# Binding a helical face of the exodeoxyribonuclease 7 small subunit

How does an antibody grip helices whose nonpolar patches lie among charged and polar side chains? Burying such a surface strips water from groups that then need new partners. This is the problem that the exodeoxyribonuclease 7 small subunit from Myxococcia poses for an antibody Fv.

Target: MTAPDPALAPATDAAPRFEDLVGELEHIVAQLESGQLPLEKSLEAFERGMGLSKQAAAILDAAELKVEQLAGTATAPRTEPFDPR

Starting design: VH: QVQLVQSGAEVKKPGASVKVSCKASGYTSTGPSISWVRQAPGQGLEWMGVIYYQSLELYAQKLQGRVTMTTDTSTSTAYMELRSLRSDDTAVYYCARLRRAAFSVWGQGTTVTVSS VL: DIQMTQSPSSLSASVGDRVTITCRASEDVRNWFSWYQQKPGKAPKLLIYAASTLYTGVPSRFSGSGSGTDFTLTISSLQPEDFATYYCQQSLALFTFGQGTKLEIK

All structures and binding changes here are computed predictions, not observations. Binder residues are marked HC (heavy chain) or LC (light chain), and unmarked residues are the target's. Numbering is sequential along each chain. Each mutant is made from, and compared with, the working design, the best so far.

## CDR-L3 and the heavy-chain loops

Problem. LC L92, in CDR-L3, rests against A30. Would LC L92Y make the binder better?

Solution. The prediction is yes, and the mutation is kept. Tyrosine covers A30 and S34 and adds a backbone hydrogen bond with Q31, although HC L56 leaves R48. A broad ring probably suits this helix end.

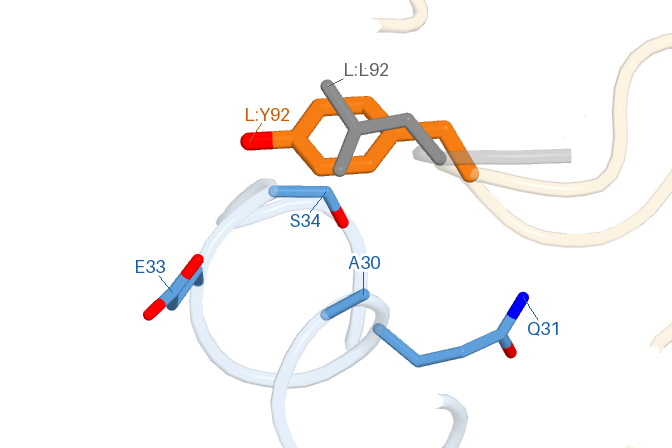
LC L92Y with A30, Q31, E33 and S34, showing the old side chain in gray, the new in orange and target residues in blue. In every panel, a dashed line is a polar contact in that particular model; the text counts only contacts that most of the models share.

Problem. HC S55, in CDR-H2, hydrogen-bonds to R48. Is binding preserved, improved or reduced following HC S55G?

Solution. Predicted binding is preserved, and the working design stands. The bond disappears while HC L56 regains R48, so the hydroxyl seems dispensable.

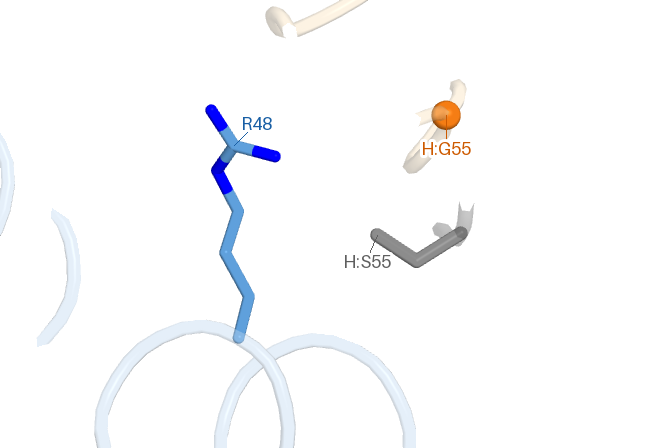
HC S55G beside R48.

Problem. HC P32, in CDR-H1, has no lasting target contact. Where does HC P32Y belong: stronger binder, weaker binder or no change?

Solution. No change is predicted, so proline stays. Tyrosine also finds no partner, presumably lying too far away.

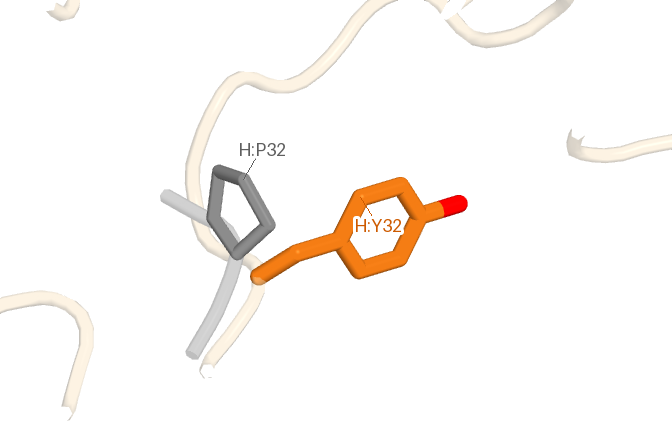
HC P32Y, with no target residue near enough to draw.

Problem. HC T30 grazes A14, HC Y52 lies against E24, I28 and R48, and LC S91 makes backbone hydrogen bonds with H27 and Q31. What is the expected effect of HC T30I/Y52H with LC S91N?

Solution. Binding is expected to diminish, and the mutant is dropped. The binder shifts, HC I30 has no steady contact, and LC N91 and LC Y92 lose their bonds to Q31. HC H52 bonds to E24 and R48 but leaves I28. These losses may matter, but no mutation is isolated.

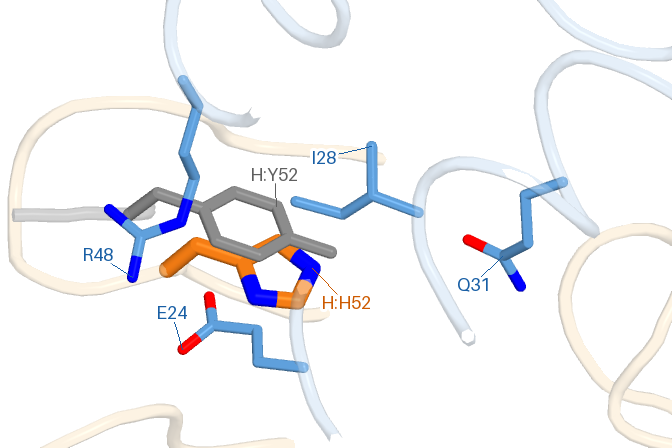
HC Y52H with E24, I28, Q31 and R48.

## Around Q31 and across the site

Problem. LC A93, in CDR-L3, sits against Q36. If built, would LC A93G beat the working design?

Solution. Yes, as modelled, and it is carried forward. Glycine only brushes Q31, S34 and Q36, while HC L56 regains R48 and HC E57 approaches the like-charged E44. Removing the methyl may let the loop settle more comfortably.

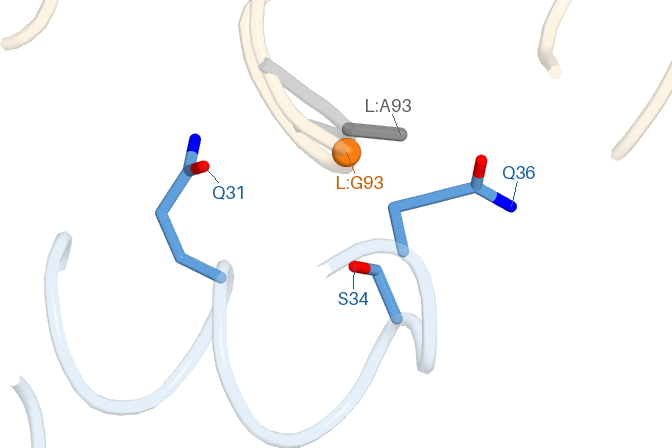
LC A93G with Q31, S34 and Q36.

Problem. HC G26 grazes T12, HC T30 grazes A14 and P16, and LC G93 brushes Q31, S34 and Q36. Good or bad for binding: HC G26V/T30W with LC G93L?

Solution. Very bad, by prediction, so none is kept. HC V26 skims D13, HC W30 meets P16, LC L93 meets Q36, and HC R100 pairs with D20. However, HC Y53 and HC S55 lose hydrogen bonds to R48. Added bulk may disturb the fit, though which mutation does so is unclear.

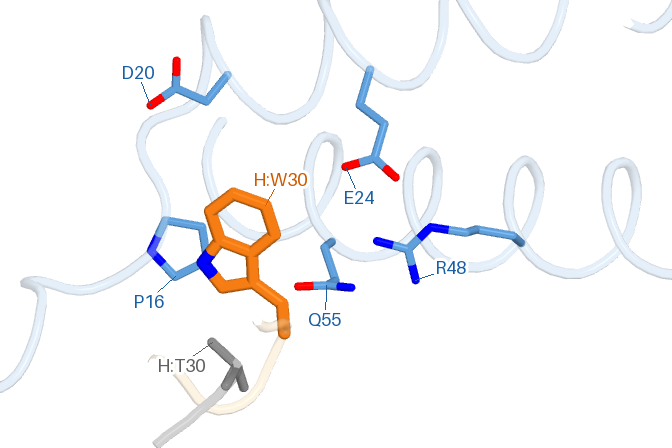
HC T30W with P16, D20, E24, R48 and Q55, the old binder overlaid on the new pose.

Problem. LC S91 makes backbone hydrogen bonds with H27 and Q31. Would LC S91T make the binder better?

Solution. Probably not; predicted binding looks unchanged, and serine stays. Both bonds persist, suggesting that the extra methyl fits but adds little.

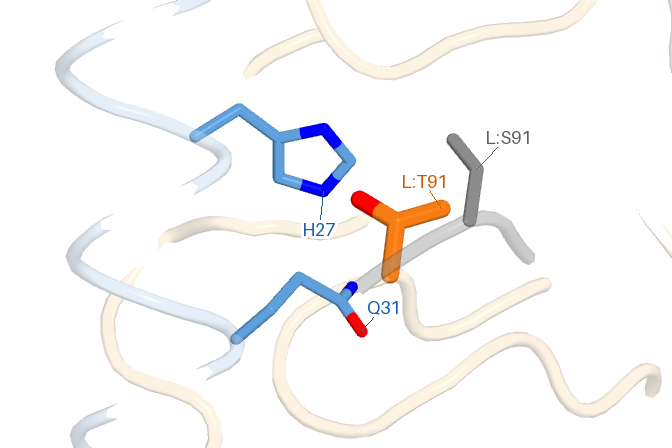
LC S91T with H27 and Q31.

Problem. HC S55 still hydrogen-bonds to R48. With LC G93 now present, does HC S55G preserve, improve or reduce binding?

Solution. Modelled binding is preserved, and the working design stands. Nothing replaces the lost bond, which perhaps is worth little more than bonding to water.

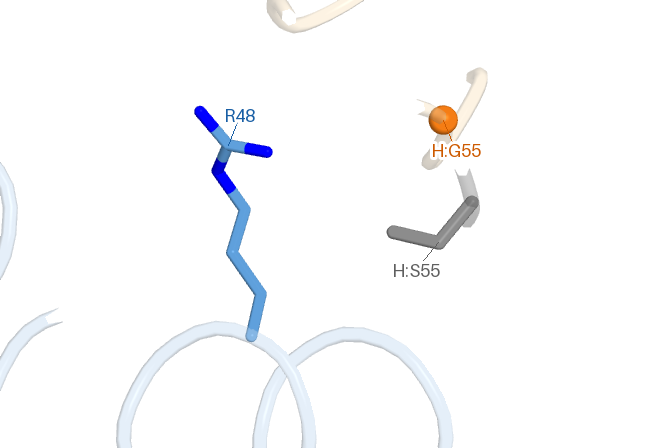
HC S55G next to R48.

Problem. LC Y92 covers A30, E33 and S34, with a backbone hydrogen bond to Q31. Does LC Y92S give a stronger binder, a weaker binder or no change?

Solution. A weaker binder is predicted, so tyrosine stays. Serine merely skims the patch. Q31 trades its bonds with LC S91 and LC L94 for bonds with LC G93 and HC Y52, and HC T28 meets A14. These gains apparently cannot replace the ring.

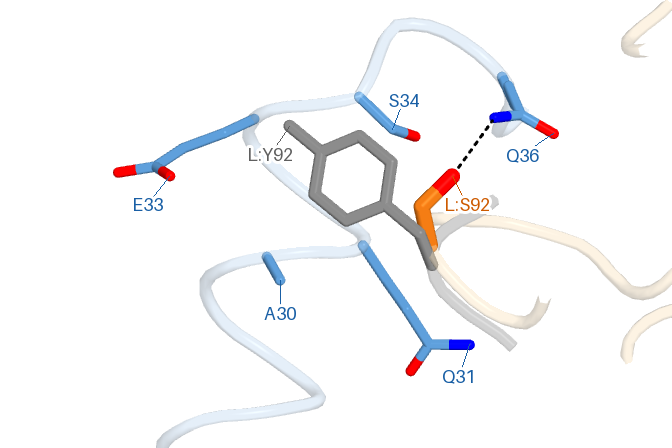
LC Y92S with A30, Q31, E33, S34 and Q36.

Problem. HC T30 grazes A14 and P16. LC Y92 covers A30, E33 and S34, LC L94 contacts L37, and both bond to Q31. What effect is expected from HC T30E with LC Y92D/L94V?

Solution. Binding is expected to fall sharply, and the mutant is discarded. The binder moves, with HC E30 just reaching Q55. Both LC positions keep their backbone bonds but lose their packing. That loss, or aspartate near E33, could contribute.

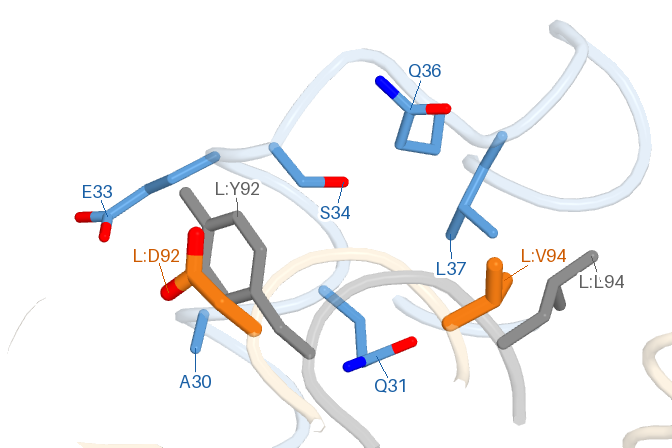
LC Y92D/L94V with A30, Q31, E33, S34, Q36 and L37.

Problem. HC L58 rests on L37 and K41, LC Y92 covers A30, E33 and S34, and LC G93 brushes Q31, S34 and Q36. Would HC L58M with LC Y92L/G93A beat the working design?

Solution. It is predicted to fall far short and is set aside. In a shifted pose, HC M58 loses K41, LC L92 loses E33 and Q31, and LC A93 meets Q36. Bonds from LC L94 to Q31 and HC S55 to R48 also vanish. Undoing two earlier gains probably hurts, leaving methionine's share unknown.

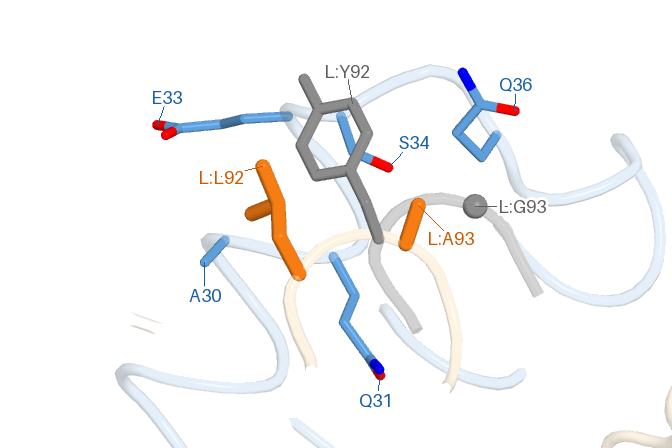
LC Y92L/G93A with A30, Q31, E33, S34 and Q36.

Problem. LC Y92 lies across A30, E33 and S34 and bonds to Q31. Good or bad for binding: LC Y92F?

Solution. Neither, as computed, so tyrosine remains. Phenylalanine keeps all these contacts, implying that the ring matters more than the hydroxyl.

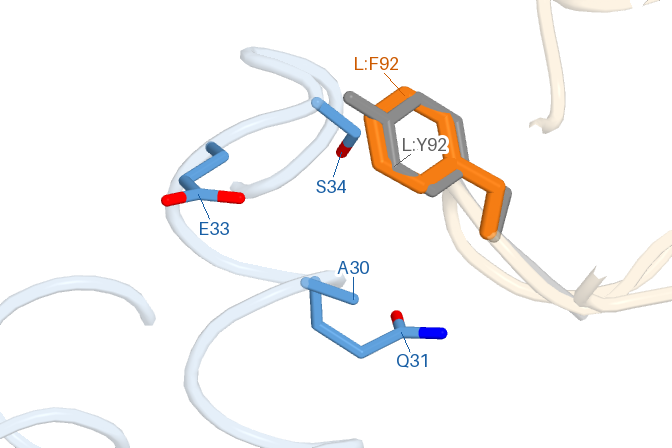
LC Y92F with A30, Q31, E33 and S34.

## CDR-H1 and CDR-H2

Problem. HC G31 has no steady contact, HC Q54 grazes R48, and HC S55 hydrogen-bonds to it. Would HC G31S/Q54A/S55G make the binder better?

Solution. Probably yes, by prediction, and it becomes the working design. HC A54 makes backbone hydrogen bonds with E24 and R48 and nestles against L52. HC G55 skims E44 and R48, and HC S31 finds no partner. HC S33 gains a bond to E24, and HC Y52 gains one to H27. Meanwhile HC Y52 and HC Y53 release R48, and HC E57 loses its salt bridge to K41. Smaller side chains may let CDR-H2 sit closer, but the credit belongs to the set.

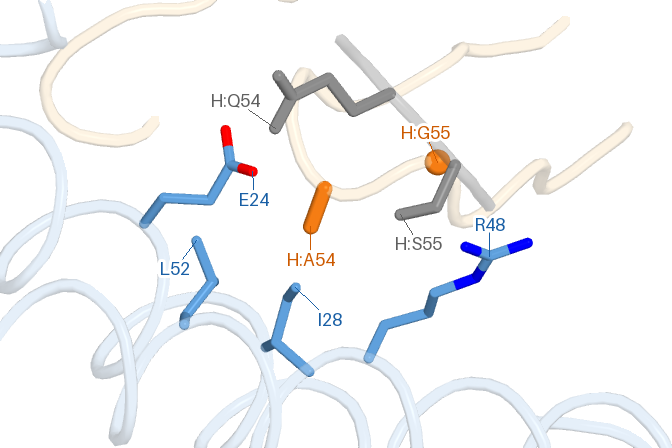
HC Q54A/S55G with E24, I28, R48 and L52, the old binder overlaid on the new pose.

Problem. HC Y52 lies against E24, H27 and I28, HC G55 skims E44 and R48, and LC Y92 covers A30, E33 and S34. Is binding preserved, improved or reduced following HC Y52G/G55F with LC Y92A?

Solution. Predicted binding is greatly reduced, and the mutant is dropped. HC G52 loses contact and LC A92 retains only glancing ones. As the binder shifts, HC F55 meets L37 and A45, and HC Y53 leaves P16 and L21 for E24 and H27. Removing two well-seated rings is a plausible cause, though not an isolated one.

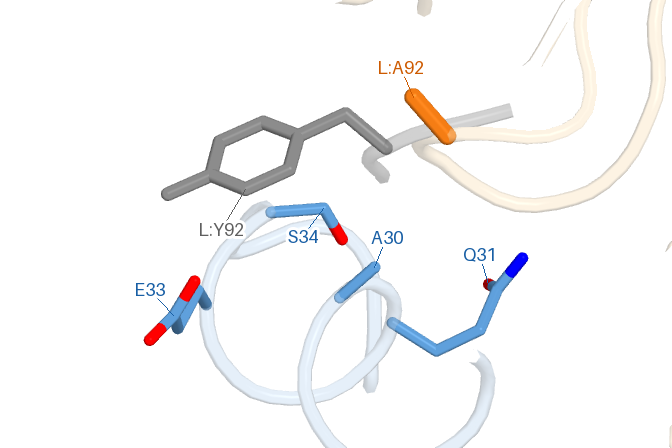
LC Y92A with A30, Q31, E33 and S34.

Problem. HC L56 fits among I28, E44, A45 and R48. Which bin takes HC L56Y: stronger binder, weaker binder or no change?

Solution. A much weaker binder is predicted, so leucine stays. Tyrosine bonds to the K41 backbone but loses I28. HC Y52 and HC Y53 return to R48, while HC Y52 loses H27 and HC S33 loses E24. The ring is probably too large for this recess and displaces its neighbours.

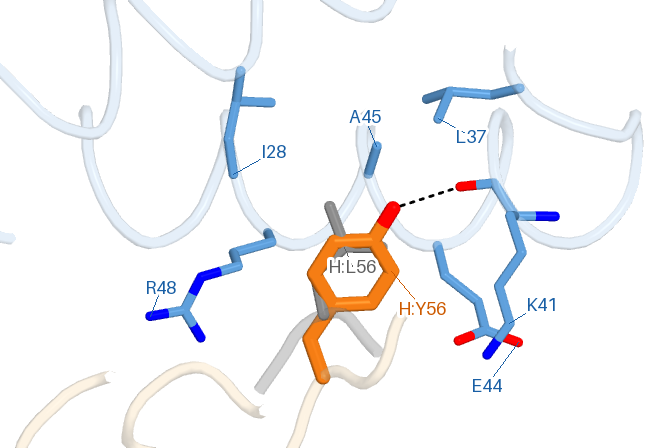
HC L56Y with I28, L37, K41, E44, A45 and R48.

Problem. HC G26, in CDR-H1, now has no lasting target contact. In brief, what is the expected effect of HC G26Y?

Solution. Essentially none is expected, and glycine stays. Tyrosine makes no steady contact either, probably because it lies outside the interface.

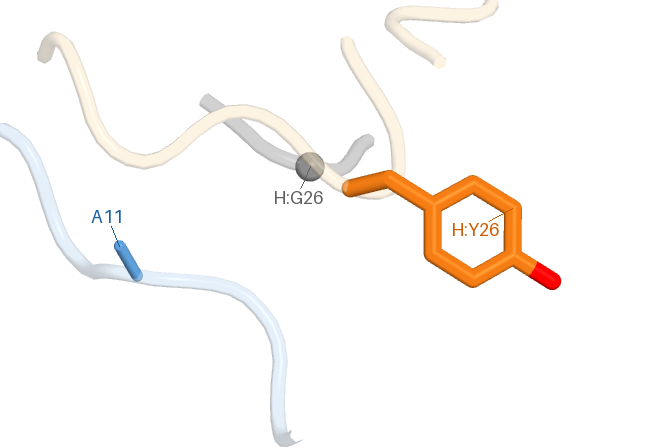
HC G26Y near A11.

## The whole interface

The best design carries HC G31S/Q54A/S55G and LC L92Y/A93G, and is predicted to bind far better than the start.

Final design: VH: QVQLVQSGAEVKKPGASVKVSCKASGYTSTSPSISWVRQAPGQGLEWMGVIYYAGLELYAQKLQGRVTMTTDTSTSTAYMELRSLRSDDTAVYYCARLRRAAFSVWGQGTTVTVSS VL: DIQMTQSPSSLSASVGDRVTITCRASEDVRNWFSWYQQKPGKAPKLLIYAASTLYTGVPSRFSGSGSGTDFTLTISSLQPEDFATYYCQQSYGLFTFGQGTKLEIK

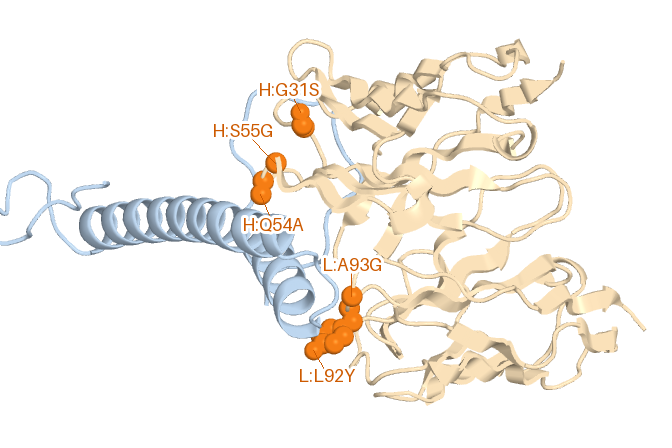
The final complex, with the target pale blue, the binder pale orange and side chains that differ from the start as orange spheres.

In CDR-L3, the predictions favor an aromatic ring at LC 92 over A30, E33 and S34, followed by glycine at LC 93. Serine or threonine at LC 91 supports backbone bonds with H27 and Q31, while LC L94 bonds to Q31 and covers L37.

In CDR-H2, they favor leucine at HC 56 and, on evidence from combined mutations only, tyrosine at HC 52 and a compact alanine–glycine pair at HC 54 and 55. HC Y53, LC W32, LC F95 and the salt bridge from HC R99 to D20 also carry the modelled interface, though no mutation tests them.

The predictions argue against tyrosine at HC 56, losing the ring at LC 92 and adding a side chain at LC 93. They show no gain from rings at HC 26 or HC 32, which fail to engage the target.